# Mutating a minibinder against the toxin RelE

The target is the addiction module toxin RelE from the FCB group of bacteria.

Target sequence: MLKLKTKWFNKWTKKNSVEDETLLAAIDNINNNLGVADLGGGLYKVRTAKTGQGKRGSYRTIVVFKKYEIAVFIYGFSKNEKDNLSNDETKYFKKLAKDLLAIDNEEYQRMIKLEEFINIKV

Starting binder: MTKKELLKKAKELLKEFKEMYKKSKLKGNKAFRKARKDLKKQIKNLIKEIKNSGDDDEDLGKVKIDIVVLRLYVLGLLFGNEEEEEEEEQ

Co-folded model of the target and the binder:
Amino acid sequence: MLKLKTKWFNKWTKKNSVEDETLLAAIDNINNNLGVADLGGGLYKVRTAKTGQGKRGSYRTIVVFKKYEIAVFIYGFSKNEKDNLSNDETKYFKKLAKDLLAIDNEEYQRMIKLEEFINIKV
Amino acid sequence: MTKKELLKKAKELLKEFKEMYKKSKLKGNKAFRKARKDLKKQIKNLIKEIKNSGDDDEDLGKVKIDIVVLRLYVLGLLFGNEEEEEEEEQ
């Protein structure tokens, strides 16, 4: 299973002190249907804790997920900034999810080589 | 998956970018004028590349990647929480 950050999301995690361990836990939460909103089309909003603060330093992340195949973190926000995505954001992210679910493993490997996607270290 | 479908996606991305930028907090902010101009140009160049691309799986695979990359850049510009998050490539 590929576990990836986009380039923009990777920068966001560094600014917000969100470590790869936290992202791996968020993926497990999707698999277990814990703290997850299914937005449709493989798009999920996932409760994501800030590293070192447990669940109290909560963020939300937007993940394109297909079980056994991929998890791609594309967006993140704190609950202090907003409660939810706007309708325009959701519509746009669903189009991105559709595109991401239509590319194959070779195309994903090219994205990693281009550094547009970054592996989440286990 | 066809060249025609990919061309339609790229043209829709250009239209969506223009419309969303006009509605965004970035409209009228000179700090983002270059980033808007550069991204718009990149999408227009992609449309030209798709028109000139071949129809085999390798050529269309590159187009699919390019569409995804530009869609991610539009996300970062329009829905990012920080005004100067993109680095200017010079």
């Amino acid at each position: 299973m590929l576990k990836l950050k986009t380039k923009w999301f990777n920068k966001w995690t560094k600014k917000n002190s969100v470590e790869d361990e936290t992202l791996l836990a968020a993926i497990d939460n999707i698999n277990n249907n814990l703290g997850v909103a299914d937005l449709g089309g493989g798009l999920y909003k996932v409760r994501t804790a800030k590293t070192g603060q447990g669940k109290r330093g909560s963020y939300r992340t937007i993940v394109v997920f297909k079980k056994y195949e991929i998890a791609v973190f594309i967006y993140g926000f704190s609950k202090n900034e907003k409660d939810n995505l706007s309708n325009d954001e959701t519509k746009y992210f669903k189009k991105l999810a559709k595109d991401l679910l239509a590319i194959d493993n070779e195309e994903y490997q090219r994205m990693i080589k281009l550094e547009e996607f970054i592996n989440i270290k286990v | 998956m066809t060249k025609k479908e990919l061309l339609k996606k790229a043209k829709e991305l250009l239209k969506e970018f223009k419309e969303m930028y006009k509605k965004s907090k970035l409209k009228g902010n000179k700090a983002f004028r270059k980033a808007r101009k550069d991204l718009k140009k990149q999408i227009k160049n992609l449309i030209k590349e798709i028109k000139n691309s071949g129809d085999d799986d390798e050529d269309l695979g590159k187009v699919k990647i390019d569409i995804v990359v530009l869609r991610l850049y539009v996300l970062g510009l329009l829905f990012g929480n920080e005004e100067e998050e993109e680095e200017e490539e010079q």

Every structure and binding effect described here comes from computation, not measurement.

## Trial 1: K9F+L13E+E16V+Y73L

We begin with K9F+L13E+E16V+Y73L, and predicted binding worsens sharply. The variant cannot be placed reliably on the target, so only the old contacts offer clues. Binder K9 and E16 form salt bridges with target D99 and K95, binder L13 rests against target Y92, and binder Y73 hydrogen-bonds to target E116. Removing all this chemistry together is probably too much. The starting design remains the current lead.

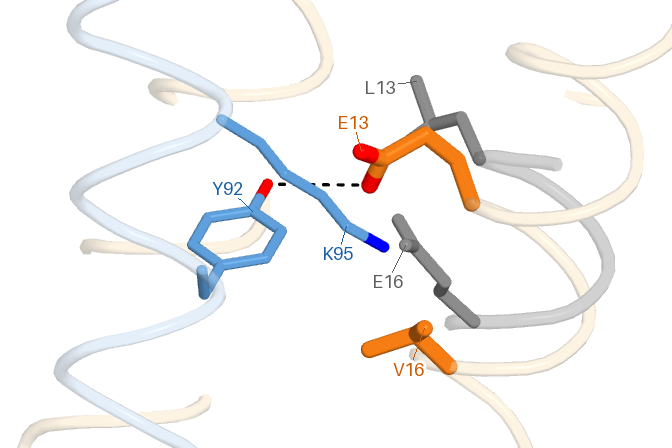
E16V and L13E near target Y92 and K95, with old side chains gray, new ones orange and target residues blue. In every panel, a dashed line is a polar contact in that particular model; the text follows the consensus of the predictions, so the two can differ.

## Trial 2: K9R+M20Y+Y73K

Placed in the current lead, K9R+M20Y+Y73K shifts predicted binding favorably. Binder R9 keeps the bridge to target D99 and lies against target K98, despite their shared positive charge. Binder Y20 touches target Y92, as methionine did, and also reaches D88. Binder K73 gives up target E116, so that hydrogen bond appears dispensable. The broader contact from the binder's first helix may explain the gain, and all three mutations carry forward.

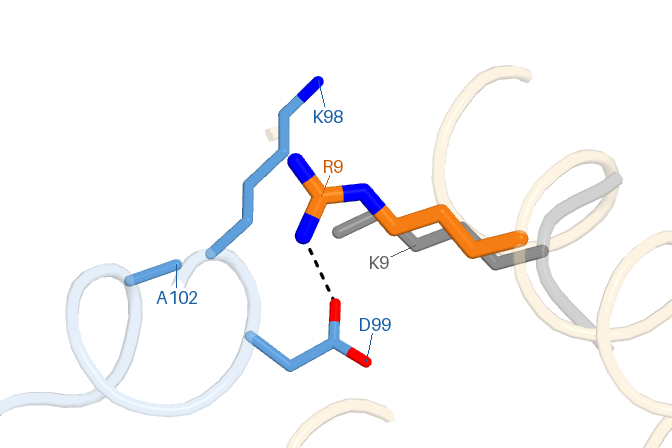
K9R with target K98, D99 and A102.

## Trial 3: R9W+E12Y+F79W

In silico, R9W+E12Y+F79W should lower affinity greatly. Binder W9 touches target D99 but cannot pair with its charge. Binder Y12 settles on target K95, which loses its bridge to binder E16. Binder W79 keeps the phenylalanine's contacts and adds packing against target Y75, making the lost salt bridges the more visible suspects.

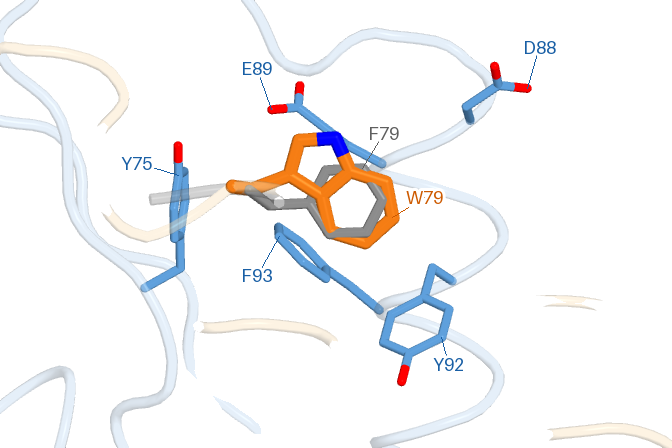
F79W among target Y75, E89, Y92 and F93.

## Trial 4: E16R+L72R+E85H

Carrying E16R+L72R+E85H, the binder is expected to attach far less firmly. No dependable complex emerges. Binder E85 has no stable contact to lose, but E16R reverses a charge facing target K95, and L72R puts a charge where leucine meets target T6 and L96. Either could disrupt the interface.

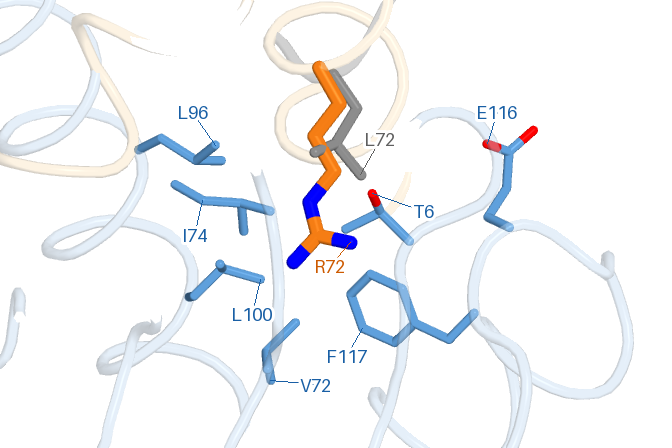
L72R, overlaid on the earlier design's pose, with target T6, L96, L100 and F117.

## Trial 5: V68A+L72F+V74I+E82M

Here V68A+L72F+V74I+E82M lowers predicted binding steeply. In the binder's third helix, A68 loses valine's contacts with target D99 and M111, while the bulkier F72 extends to target L100 and F117. Binder I74 stays on target Y92, and binder M82 finds target W8. However, binder L13 and F79 leave target Y92 and F93, respectively, suggesting that the redistributed bulk unsettles the fit.

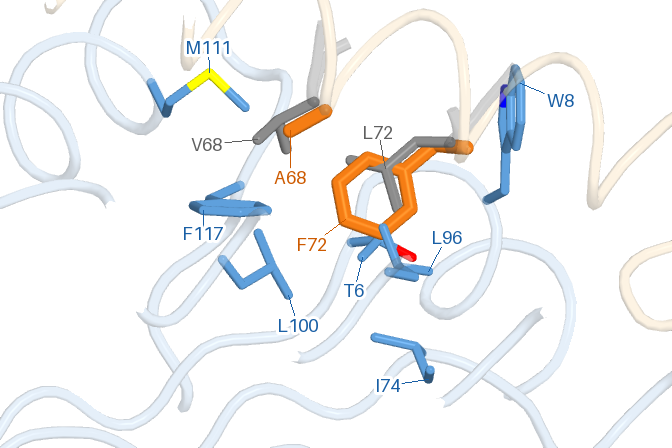
L72F and V68A with target T6, L96, L100, M111 and F117.

## Trial 6: E12W+Y20H+I65D+R71Y

With E12W+Y20H+I65D+R71Y on the binder, computed binding is far below the current lead's. Binder Y71 preserves arginine's packing but loses its bridge to target D99. Binder W12 covers target K91, Y92 and K95, and binder E16 again loses its bridge. Binder H20 lets go of target Y92, while binder D65 pairs with target R110 but sits near the negative E107. Poorer charge matching is a plausible cause.

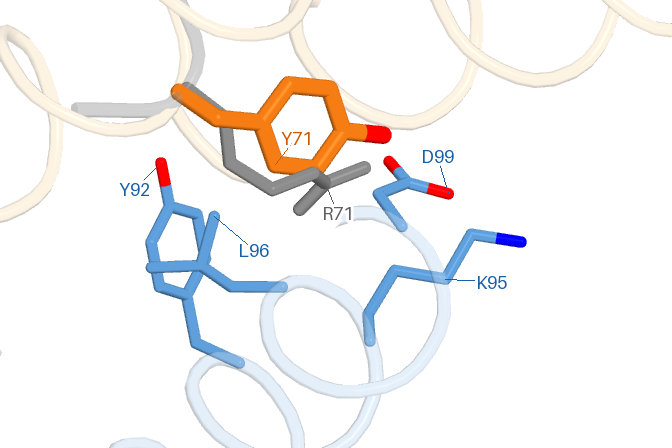
R71Y with target Y92, K95, L96 and D99.

## Trial 7: F79N+N81H+E83I

Next comes F79N+N81H+E83I, and modelled binding worsens greatly. Binder F79 nestles against target E89, Y92 and F93 and makes a backbone hydrogen bond to target Y75. The small, polar asparagine sustains none of this, which is probably costly. Binder I83 also forfeits salt bridges to target K11 and K15, while binder H81, like its predecessor, only grazes target W8.

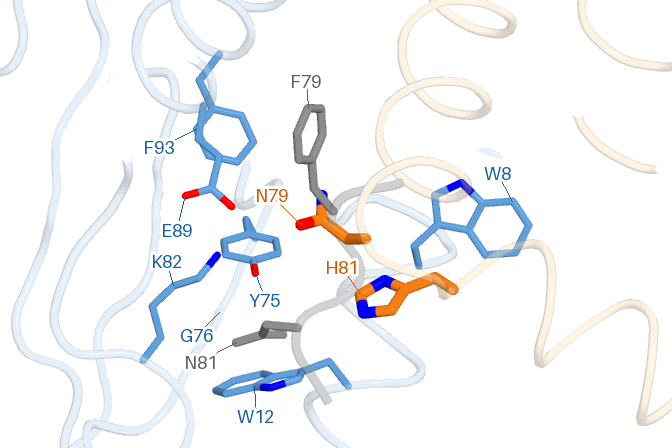
F79N and N81H with target W8, Y75, E89 and F93.

## Trial 8: R9Y+L13I+V69A

Introduced into the current lead, R9Y+L13I+V69A shifts predicted binding strongly downward. Binder Y9 cannot form the bridge to target D99, binder I13 drops away from target Y92, and binder A69 keeps target E116 but loses M111. Every aromatic tried at binder position 9 accompanies a large loss, which suggests that a positive charge matters there.

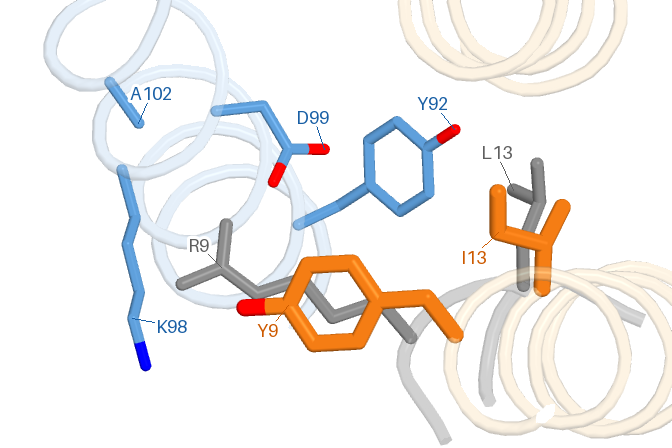
R9Y and L13I with target Y92, K98 and D99.

## Trial 9: R36Y+G61S+V68T+L72M

By computation, R36Y+G61S+V68T+L72M should raise affinity. Binder S61 supplies a hydroxyl that glycine lacks and hydrogen-bonds to target E107 and R110. Binder T68 keeps target D99 and M111 and adds L100. Binder M72 keeps target T6 and L96 and adds F117; its flexible chain may fit more easily than the ring in trial 5. Binder Y36, in the second helix, makes no lasting contact. No single mutation can be credited, and all four join the current lead.

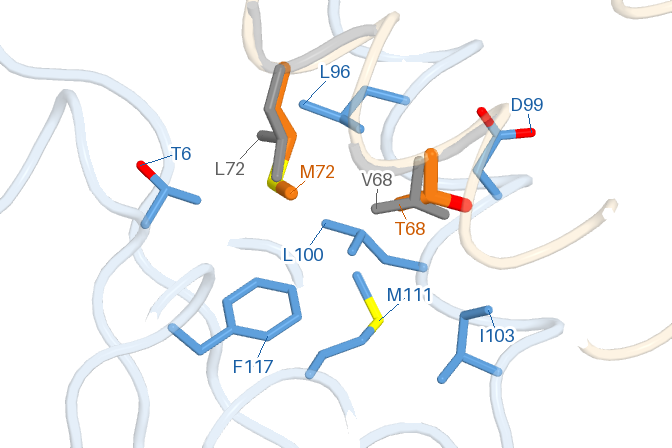
V68T and L72M with target T6, L96, L100, M111 and F117.

## Trial 10: E12D+V69T+V74G

Bearing E12D+V69T+V74G, the binder is predicted to hold on much less firmly. Binder D12 stays clear of the target, and binder T69 still meets target E116. Binder G74 nearly loses target Y92, binder L13 and F79 leave that ring too, and F79 loses its backbone hydrogen bond. Glycine, a poor helix former, may loosen the third helix.

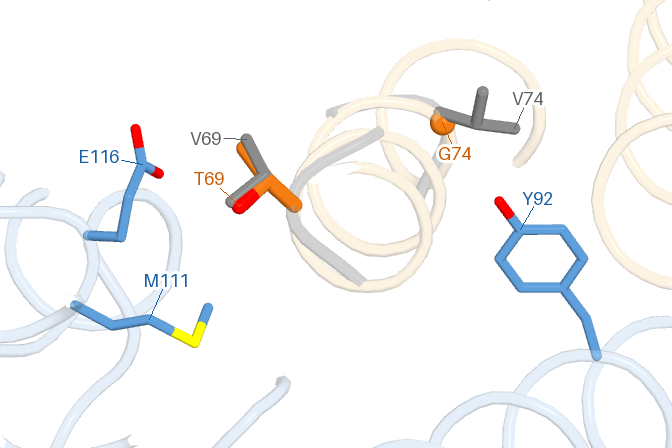
V69T and V74G with target Y92, M111 and E116.

## Trial 11: Y20W+I67T+L75Q

Here Y20W+I67T+L75Q lowers computed binding sharply. Binder Q75 stays against target Y92 and F93 and gains hydrogen bonds involving the backbone at target I74 and Y92, but these may not repay the cost of burying an amide. Binder W20 trades target Y92 for E89, and binder position 67 still only brushes target D99.

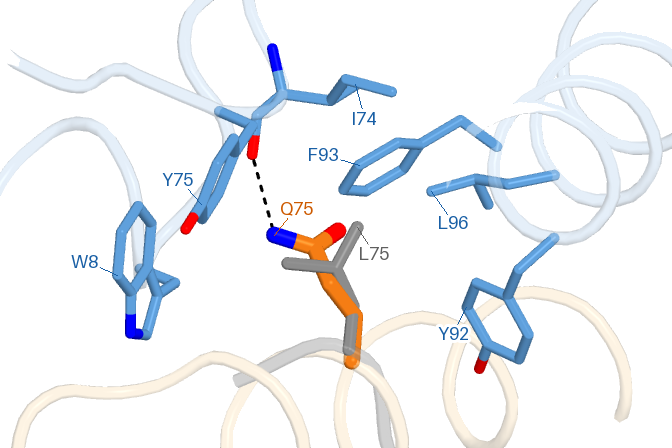
L75Q with target I74, Y92 and F93.

## Trial 12: S61N+I67L+L75F

With S61N+I67L+L75F, predicted binding is far down on the current lead. Binder N61 loses serine's hydrogen bonds, and binder L67 has no persistent contact. Binder F75 reaches further, to target W8 and Y75, yet binder L13 and T68 part from target Y92 and D99. The larger ring may be nudging the binder out of place.

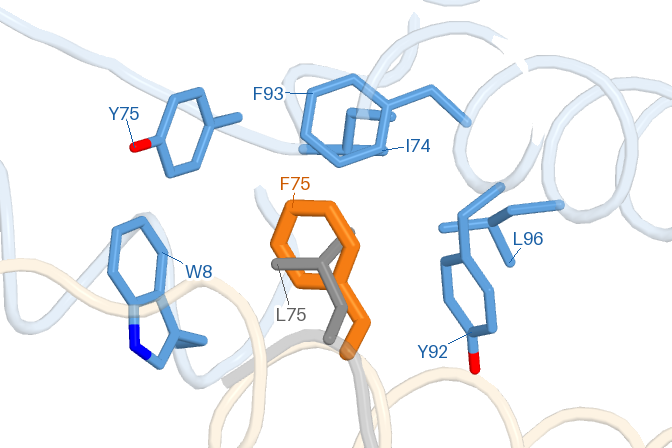
L75F with target W8, Y75, Y92 and F93.

## Trial 13: Y20T+I67V+M72H+F79Y

In the model, Y20T+I67V+M72H+F79Y should cut affinity severely. The short binder T20 no longer reaches target D88 or Y92. Binder H72 hydrogen-bonds to target E116 but abandons T6 and F117. Binder V67 and Y79 keep their predecessors' contacts, so lost packing at positions 20 and 72 is the readiest explanation.

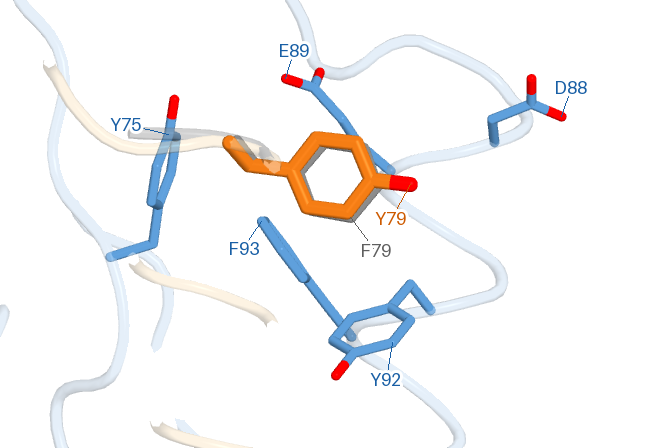
F79Y with target Y75, E89, Y92 and F93.

## Trial 14: Y20V+S61L+V74I+F79Y

Carrying Y20V+S61L+V74I+F79Y, the binder is expected to attach much more weakly. Binder V20 falls short of the target, and binder L61 touches target E107 and R110 without hydrogen-bonding. Those losses may dominate, since binder I74 and Y79 retain their contacts, although both appear only in designs that fare poorly.

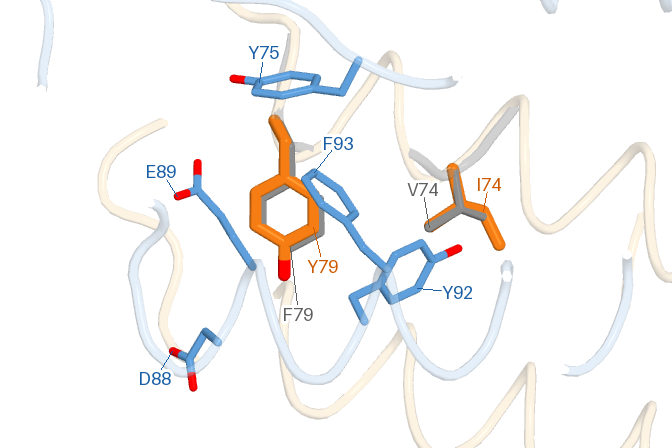
F79Y and V74I with target Y75, E89, Y92 and F93.

## Trial 15: Y20I+V69I+V74S

Here Y20I+V69I+V74S keeps predicted binding about steady. Unlike threonine or valine, binder I20 spans target D88 and Y92, and binder I69 stays on target E116. Binder S74 only skims target Y92, but binder L78 moves against it and F79 keeps its hold. Valine's contact therefore seems replaceable. The current lead is unchanged.

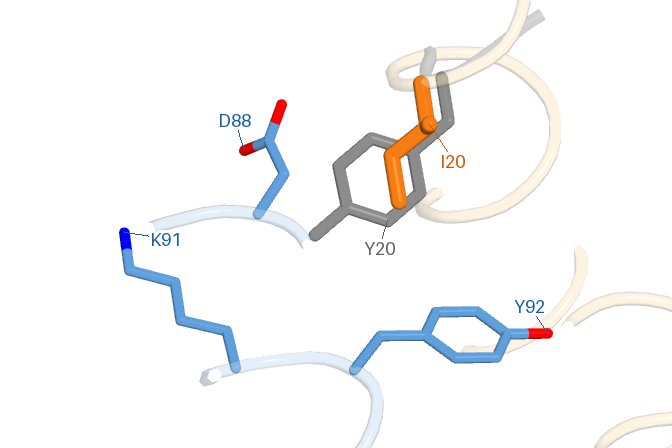
Y20I with target D88, K91 and Y92.

## Trial 16: K23R+L75V+G80F

For K23R+L75V+G80F, the prediction is that binding worsens. Binder R23 keeps lysine's bridge to target D88 and adds a hydrogen bond to target Y92, while binder F80, in a loop, finds no stable partner. The shorter binder V75 exchanges target Y92 for L96, and binder L13 also leaves Y92. Thinner packing around that ring may outweigh the new bond.

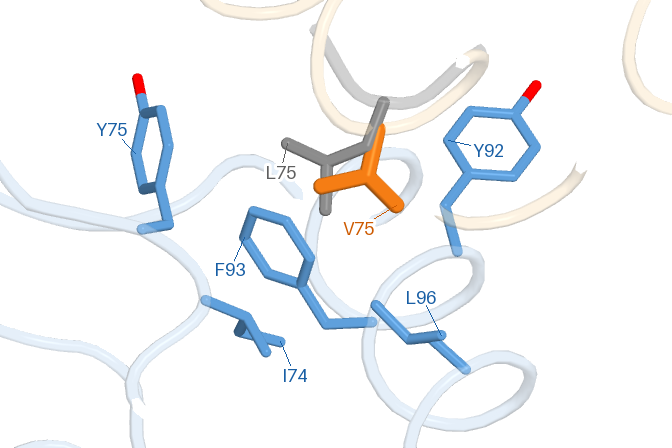
L75V with target Y92, F93 and L96.

## Trial 17: S61R+I67N+V74H

Added to the current lead, S61R+I67N+V74H shifts predicted binding very unfavorably. The model finds no trustworthy arrangement, so new contacts cannot explain the result. Arginine may be too large where binder S61 meets target E107 and R110, histidine may crowd target Y92, and asparagine may destabilize the binder's third helix.

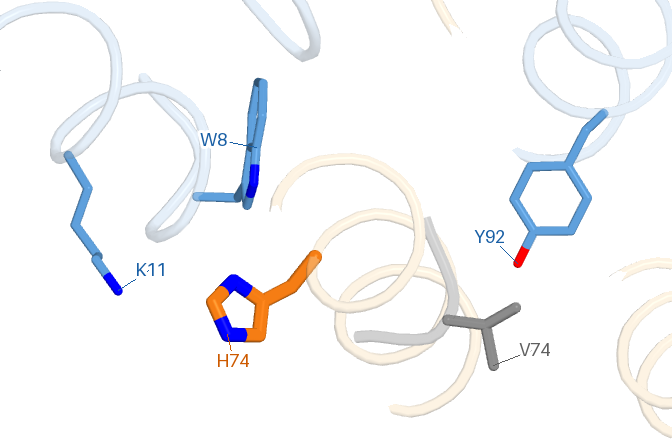
V74H, overlaid on the earlier design's pose, with target W8, K11 and Y92.

## The final design: K9R+M20Y+R36Y+G61S+V68T+L72M+Y73K

The best design combines the mutations of trials 2 and 9. It is predicted to bind better than the start, with a confidently modelled interface.

Final binder: MTKKELLKRAKELLKEFKEYYKKSKLKGNKAFRKAYKDLKKQIKNLIKEIKNSGDDDEDLSKVKIDITVLRMKVLGLLFGNEEEEEEEEQ

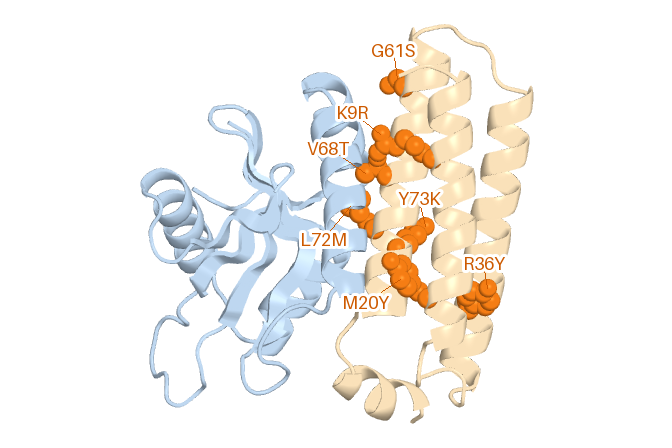
The final complex, with the target pale blue, the binder pale orange and side chains that differ from the start as orange spheres.

## What this target wants from a binder

The predictions favor a binder whose first and third helices grip the target's helical stretch from D88 to L100. Because mutations always come in groups, each positional preference is an inference.

Around target Y92 and F93, they favor closely fitted nonpolar surface: leucine at binder positions 13 and 75, phenylalanine at 79, and tyrosine or isoleucine at 20. Near target L96, L100 and F117, they favor flexible methionine at binder position 72 together with threonine at 68. Binder position 69 accepts valine or isoleucine, and 74 valine or serine.

Along the edges, they favor matched charges: binder R9 and R71 with target D99, binder E16 with target K95, binder K23 with target D88, and binder K64 with target E107. A small hydrogen-bonding serine suits binder position 61.

The predictions argue against trading salt bridges for aromatic rings, placing polar side chains at binder positions 72, 75 or 79, putting rings at 72 or 75, shrinking 20 to valine or threonine, or using glycine at 74. A new contact seldom appears to help when established ones are lost alongside it.